A nanobody against a peptidoglycan binding-like domain from Eubacteriales

The target is a peptidoglycan binding-like domain-containing protein from Eubacteriales, possibly one domain of a longer chain. Target sequence: MIRSQLHLIGQPVRSLQTMLRTISFAYPFLPRLTPDGIFGERTLEAVMLFQREFFPPVTGQVNQATWDAIVSLYHQVVSRLTPLPTRSFPSPEFSVAPGEASVHLNLVQSMFCGLSRVLNGVETCDVSGVNNAATEHNIKWIQHLNHRPETGTLDQESWNTLSRLYTMFVTSAQSPWTTRPELFMP

The binder is a single-domain antibody (a nanobody), numbered sequentially along the chain shown. Starting binder sequence: QVQLVESGGGLVQAGDSLRLSCAASGRTFSNFAAAWFRQAPGKEREFVAAILFIINYAYYADSVRGRFTISKDNAKNTVNLRMNSLKSEDTAIYYCAAAVRNNGLSPDSEEAYSYWGQGTQVTVSS

Predicted structure:
């Protein structure tokens, strides 16, 4: 009891917004939140829509049960992503800093180009092989979603997240409004 | 429609563990949710636990949180309730319930569920 109450009190609004934003990539009826730490009207709408569809009743309040339900779906969404079948990232220590060139950016930039057509936070970029301004912006966007320092450096974590988003929204989800995580239960 | 059959009830001693099972007769389980309710002698039926299948989230009454675990076994097509550290106040008839669709009601509300089993008796002796 005390631990549950402290957990609810201690949870930052930015974490809530980031989780709901990530869920919205799989469930586009949710508004695409900016994780600004302000529990405003769009955050309230997202909570109410989550409750309506997944965890009724609709209260608009994030008690411990609603928070835990959001965390559960967030982990499912993240875990359903698969890496692109073409290759793994070279190594955990490999990175491409802003301004650097690498052949590995060709695929990264191609994935961002595809995502830019379905995700508003992703800028269109050319496949240049250089971690240019648009690519840096898009990598920072990924890092922001993951609550990591926004360095703009391509690393293992940003690659993993990008690959999962691309699989979810470009290769697997042909129509976001028809994504139904389990309507085909046997 | 869905027919639910509970099993696994019985007489146990305080502190023991017991596992209840609920099977959907001749069909896979429902698409939205399943739950366990219980009714002690002379009392109204009360919520015990629910599992929401889409989000894979288990929801518990405060009286059983930390002691009971609800889960779905897709291979056996059952919803299970593992009950640990049983107390005499856990003595009741336990009912399985299922919701095929989301009707907007709380998972702890009886009205959220359209299909009910016949119940299985659990008796916890001191």
């Amino acid at each position: 009891m005390i631990r549950s109450q402290l957990h609810l009190i201690g949870q930052p609004v930015r974490s809530l917004q980031t989780m709901l934003r990530t869920i919205s990539f799989a469930y586009p009826f949710l508004p695409r939140l900016t994780p600004d730490g302000i529990f405003g009207e769009r955050t309230l709408e997202a909570v109410m829509l989550f409750q309506r569809e997944f965890f009724p009743p609709v209260t608009g309040q994030v008690n411990q049960a609603t928070w835990d339900a959001i965390v559960s779906l967030y982990h499912q969404v993240v875990s359903r992503l698969t890496p692109l079948p073409t290759r793994s990232f070279p190594s955990p220590e490999f990175s491409v800093a802003p301004g650097e060139a690498s052949v590995h950016l060709n695929l990264v930039q191609s994935m961002f180009c595809g995502l830019s057509r379905v995700l508003n936070g992703v800028e269109t970029c050319d496949v240049s092989g250089v971690n240019n301004a648009a690519t840096e912006h898009n990598i920072k966007w990924i890092q922001h979603l993951n609550h990591r320092p926004e360095t703009g450096t391509l690393d293992q974590e940003s690659w993993n997240t990008l690959s999962r988003l691309y699989t979810m929204f470009v290769t697997s989800a042909q129509s976001p409004w028809t994504t139904r995580p389990e309507l085909f239960m046997p | 429609q869905v027919q639910l059959v509970e099993s696994g009830g019985g007489l146990v001693q305080a502190g023991d563990s017991l596992r209840l099972s609920c099977a959907a007769s001749g069909r896979t389980f429902s698409n939205f949710a399943a739950a366990w309710f219980r009714q002690a002698p002379g009392k109204e039926r009360e919520f015990v636990a629910a599992i929401l299948f889409i989000i894979n989230y288990a929801y518990y009454a405060d009286s059983v949180r930390g002691r009971f675990t609800i889960s779905k076994d897709n291979a056996k097509n059952t919803v299970n309730l593992r009950m640990n550290s049983l107390k005499s106040e856990d003595t009741a008839i336990y009912y399985c319930a299922a919701a095929v669709r989301n009707n907007g009601l709380s998972p702890d509300s009886e009205e959220a569920y359209s299909y009910w089993g016949q119940g299985t008796q659990v008796t916890v002796s001191s």

All the structures here are computed models, and the binding outcomes are likewise estimates from predicted interfaces; nothing has been measured.

The site on the target combines helical residues (R52, E53, F54, A65, D68, A69, S72, L73 and Q76) with a short loop, F55, P56 and P57. It is largely greasy, with polar and charged groups around it. In the starting model, the binder's CDR2 does most of the work: L52, I54, I55, Y57 and Y59 lie against the target's phenylalanines and the helix that carries A69. The backbones of I54, I55 and N56 also hydrogen-bond to the target's S72 or Q76. From CDR1, F32 rests on P56, and from CDR3 the N102 side chain hydrogen-bonds to the backbone of R52 and E53. Each design below is compared with the template, meaning the best design so far.

1. Flagging F53P — probably much looser than the template, which stays as it was. F53 sits in the binder's CDR2 and has no steady contact with the target, so no lost contact accounts for the prediction. The model also fails to place P53 reliably. Proline restricts the backbone, and this stretch of CDR2 may not tolerate that here.

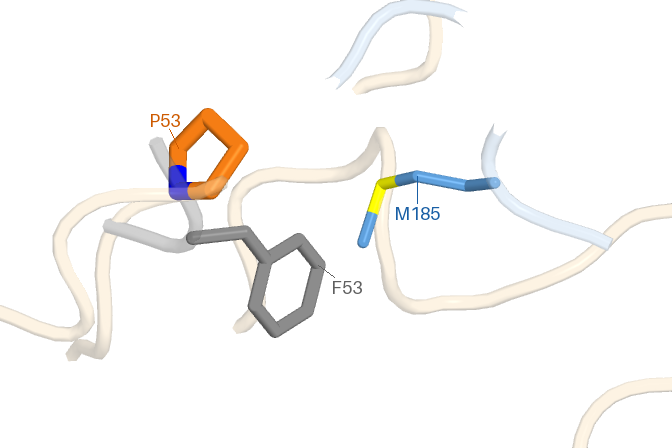
Close-up of F53P laid onto the earlier design's pose, with the old side chain in gray, the new one in orange and target residue M185 in blue. The close-ups each come from a single predicted structure, whose polar contacts are dashed; the text counts only contacts that most of the models share.

2. L52V/N102H is predicted to weaken binding to the target severely, and the template is kept. In the template, L52 of CDR2 lies against the target's F55, while the N102 side chain in CDR3 hydrogen-bonds to the backbone of R52 and E53. Neither new residue has a dependable modelled position. Valine is smaller than leucine and histidine is bulkier than asparagine, so either could disturb its contact; the pair cannot be separated.

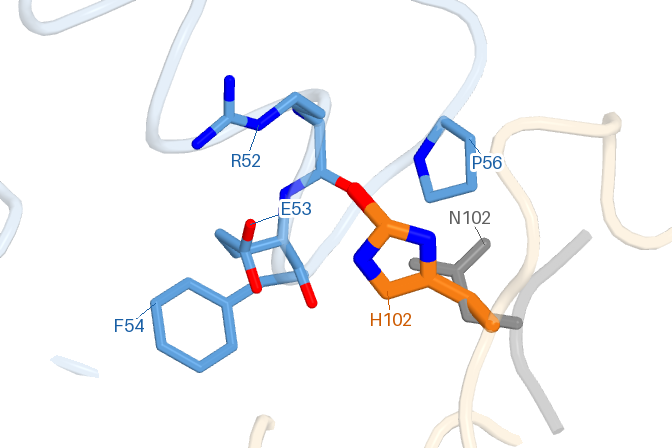
Close-up of N102H, with target residues R52, E53, F54 and P56.

3. Introducing F32W/L105I into the binder increases its predicted affinity for the target, and this design becomes the template. In CDR1, F32 touches only P56, whereas W32 reaches E53, F54 and P56. Residue 105, in CDR3, grazes P56 before and after. N102 gains contact with P56 but loses its hydrogen bond to E53, and in CDR2 I55 lets go of F55 and Y57 of S72. The larger aromatic surface of tryptophan is a likely reason for the gain, though L105I came with it.

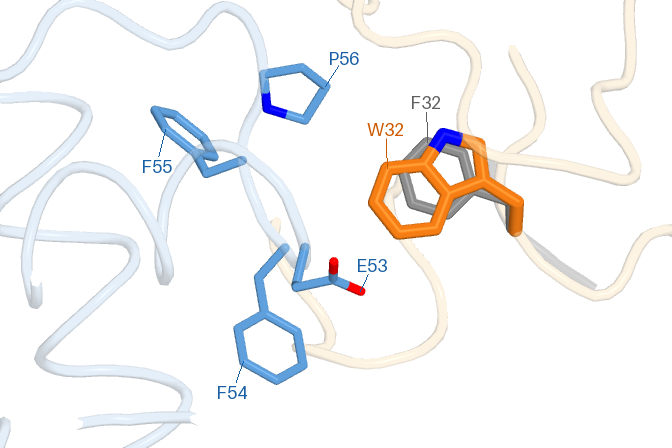
Close-up of F32W, with target residues E53, F54, F55 and P56.

4. W32Q/I105Q on the target: probable severe impairment. The template is unchanged. W32 had been covering E53, F54 and P56, and I105 lightly touching P56; with glutamine at both positions, the model offers no trustworthy placement for either. Glutamine is polar and has no aromatic ring, which probably suits the greasy F54 and P56 poorly. The two replacements were made together, so their shares of the loss are unknown.

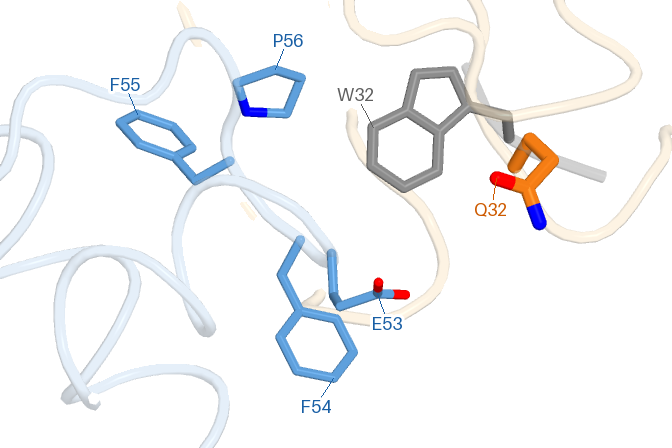
Close-up of W32Q, with target residues E53, F54, F55 and P56.

5. Flagging N56D — probably indistinguishable from the template, which is retained. N56, in CDR2, makes only light contact with the target's S72 and Q76 in this template, and D56 does the same. The replacement adds a negative charge, but at a position with so little contact the charge may simply have little to act on.

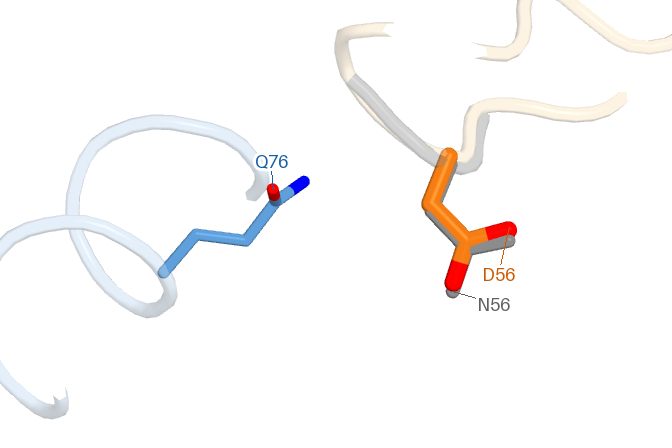
Close-up of N56D, with target residue Q76.

6. I54P is predicted to strengthen binding to the target, and it is carried into the template. I54, in CDR2, lies against the target's F54; P54 gives that up and only brushes L73 and Q76. Nearby, Y57 regains S72, while W32 loses E53. This mixed exchange does not clearly explain the gain. One possibility is that proline's rigidity suits the loop at this position, even though the same residue fared badly at neighboring position 53.

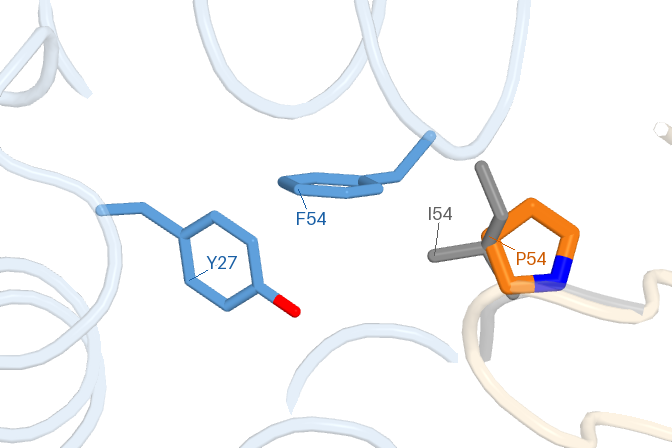
Close-up of I54P, with target residues Y27 and F54.

7. Introducing Y59I into the binder leaves its predicted affinity for the target about the same, so the template does not change. Y59, at the far end of CDR2, rests on the target's F55 and A65. I59 keeps F55 but loses A65, while P54 picks up contact with F54. Isoleucine is still hydrophobic and fairly bulky, which may be enough to cover F55 without an aromatic ring.

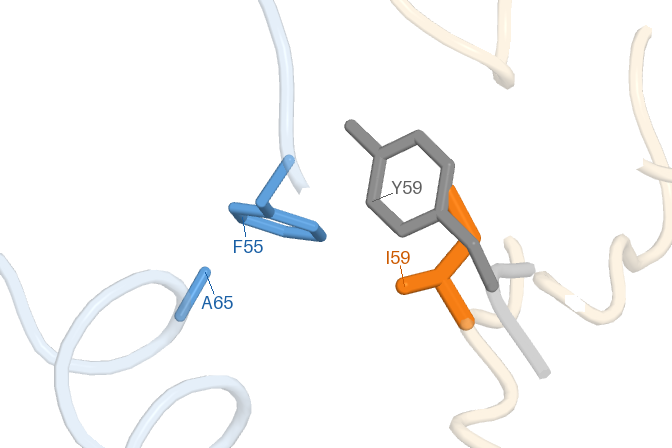
Close-up of Y59I, with target residues F55 and A65.

8. Y57F/I105Y on the target: probable improvement. Both replacements enter the template. In CDR2, F57 keeps every contact Y57 had, with F55, D68, A69 and S72. In CDR3, Y105 touches P56 as lightly as I105 did. The contacts therefore do not explain the gain. Losing a polar hydroxyl at a mostly greasy spot may help, but the two replacements were not tried apart.

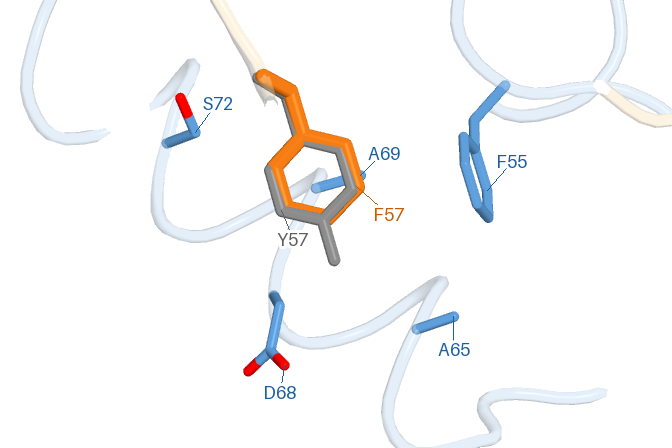
Close-up of Y57F, with target residues F55, A65, D68, A69 and S72.

9. Flagging W32H — probably looser than the template, which stands. W32 in CDR1 lies over the target's F54 and P56, and H32 holds no steady contact with the target at all. Histidine has a ring, but a smaller and more polar one, so it probably covers this greasy patch less well. This is the only replacement in the design, so the predicted loss belongs to position 32.

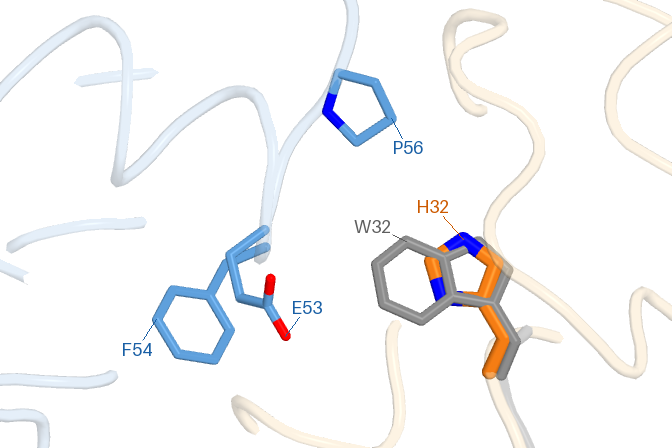
Close-up of W32H, with target residues E53, F54 and P56.

10. I55R/P107E is predicted to weaken binding to the target drastically, and the template remains in place. The I55 side chain in CDR2 sits against F54, A69 and L73, while its backbone hydrogen-bonds to S72 and Q76. P107 in CDR3 rests on F55. The model can place neither new residue with confidence. Both replacements put a charge where a greasy side chain met greasy target residues, a likely mismatch, though which one matters more is not shown.

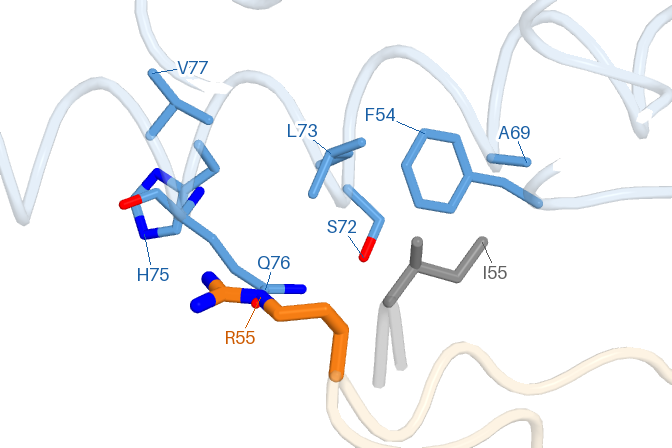
Close-up of I55R laid onto the earlier design's pose, with target residues F54, A69, S72, L73, H75, Q76 and V77.

11. Introducing L52A/N56S into the binder sharply decreases its predicted affinity for the target, and the template is kept. L52 had been covering F55; A52 finds no lasting contact. S56 trades a light touch on S72 and Q76 for a hydrogen bond to H147, outside the original site. Y59 also loses A65, and P107 loses F55. Alanine's small side chain probably leaves F55 less covered, but N56S may contribute too.

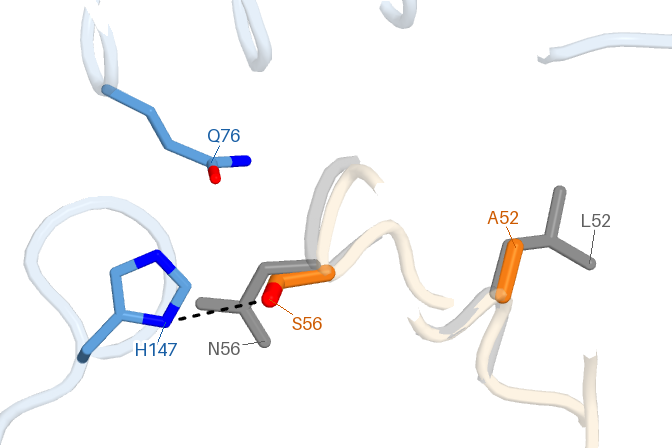
Close-up of L52A and N56S, with the old binder laid onto the new pose and target residues Q76 and H147.

12. I55K/F57I on the target: probable severe impairment. The template is not replaced. I55 supplies contacts with F54, A69 and L73 plus backbone hydrogen bonds to S72 and Q76, and F57 covers F55, D68, A69 and S72. No reliable position emerges for K55 or I57. Lysine's positive charge is a plausible problem among the greasy target residues; the effect of exchanging phenylalanine for isoleucine cannot be judged from this pair.

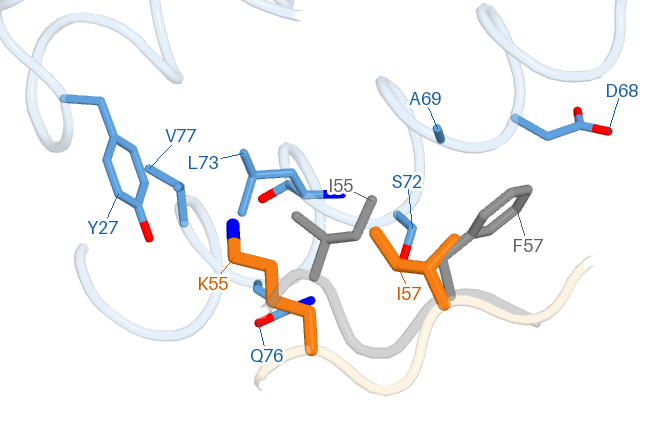
Close-up of I55K and F57I laid onto the earlier design's pose, with target residues Y27, D68, A69, S72, L73, Q76 and V77.

13. Flagging I55D/S106E — probably far looser than the template, which is unchanged. The replacement at 55 again removes the side chain that meets F54, A69 and L73. S106, in CDR3, only skims P56 and P57. The modelled positions of D55 and E106 are both uncertain. A negative charge in place of isoleucine probably fits this greasy pocket poorly, but S106E adds a second one and its share is unresolved.

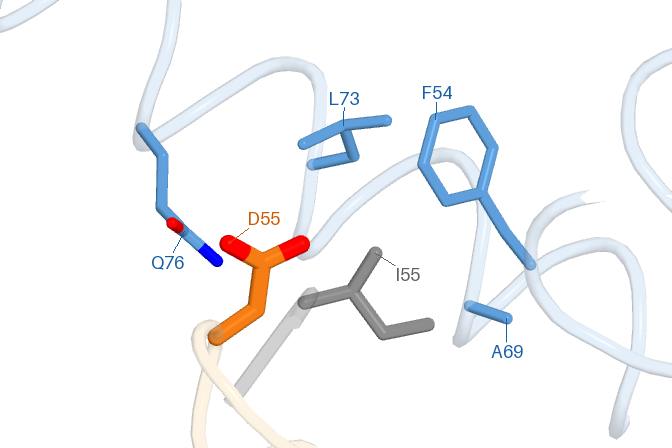
Close-up of I55D laid onto the earlier design's pose, with target residues F54, A69, L73 and Q76.

14. W32I/N102Y is predicted to weaken binding to the target by a wide margin, so the template holds. W32 covers F54 and P56, and the N102 side chain hydrogen-bonds to the backbone of R52. The model is unsure where either I32 or Y102 goes. Isoleucine is hydrophobic but much smaller than tryptophan, and tyrosine is much larger than asparagine; either change could upset the fit.

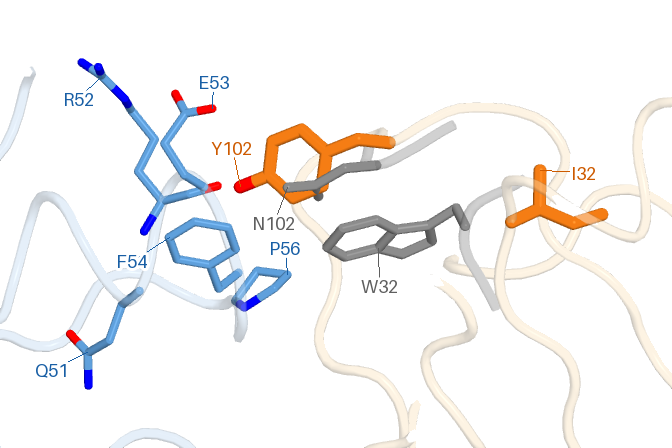
Close-up of W32I and N102Y laid onto the earlier design's pose, with target residues Q51, R52, E53, F54 and P56.

15. Introducing P54K/G104V into the binder greatly decreases its predicted affinity for the target, and the template stays. P54 barely meets Q76, whereas K54 forms a salt bridge with the target's E53 and lies against F54. In CDR3, V104 grazes P56 and P57 just as G104 did. On contacts alone this looks like a gain, so they do not explain the loss, nor do they show which replacement causes it.

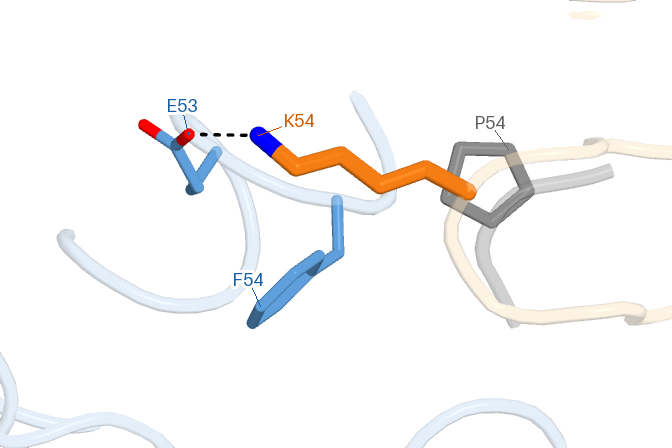
Close-up of P54K, with target residues E53 and F54.

16. Y59G on the target: probable severe impairment. The template is retained. Y59 rests on F55 and A65, and glycine has no side chain with which to do so; the model no longer gives residue 59 a dependable position. Y59G was made alone, so the predicted loss belongs to this position. Isoleucine was tolerated here in an earlier template, which suggests that bulk matters more than the aromatic ring.

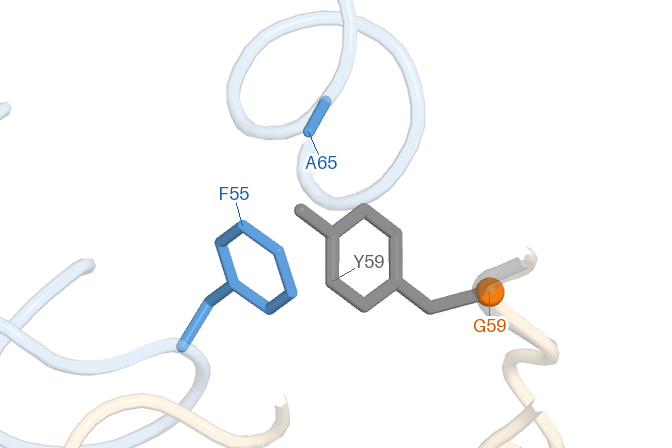
Close-up of Y59G laid onto the earlier design's pose, with target residues F55 and A65.

The best design overall is the one from paragraph 8. It differs from the starting binder by F32W/I54P/Y57F/L105Y and is predicted to bind much more tightly, with moderate confidence in the modelled interface. Final binder sequence: QVQLVESGGGLVQAGDSLRLSCAASGRTFSNWAAAWFRQAPGKEREFVAAILFPINFAYYADSVRGRFTISKDNAKNTVNLRMNSLKSEDTAIYYCAAAVRNNGYSPDSEEAYSYWGQGTQVTVSS

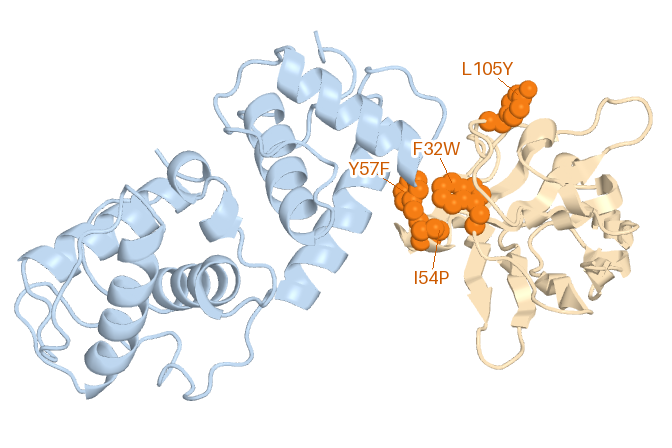
The whole final complex, with the target in pale blue, the binder in pale orange and the side chains that differ from the start as orange spheres.

What this target wants from a binder, as far as the predictions go, is a greasy CDR2 surface flanked by an aromatic residue from CDR1 and a polar one from CDR3. At position 32 they favor tryptophan, to cover F54 and P56; histidine alone is worse, and glutamine and isoleucine fare badly in pairs. At 55 they favor isoleucine, against F54, A69 and L73. Arginine, lysine and aspartate all fail there, each alongside another replacement, so avoiding charge is a strong suggestion rather than an isolated result.

Position 59 needs a side chain with bulk against F55: tyrosine and isoleucine serve about equally, and glycine does not. Leucine at 52 also covers F55, and phenylalanine at 57 reaches from F55 to S72; both are worth keeping, though their alternatives were tested only in pairs. The same caution applies to asparagine at 102, whose side chain holds the backbone of R52.

Proline is favored at 54 but not at 53, so the two should not be treated alike. Position 56 accepts asparagine or aspartate. Tyrosine at 105 belongs to the best design, but its own contribution is unknown. Finally, the lysine at 54 is a reminder that a new salt bridge in a model does not guarantee a better predicted binder.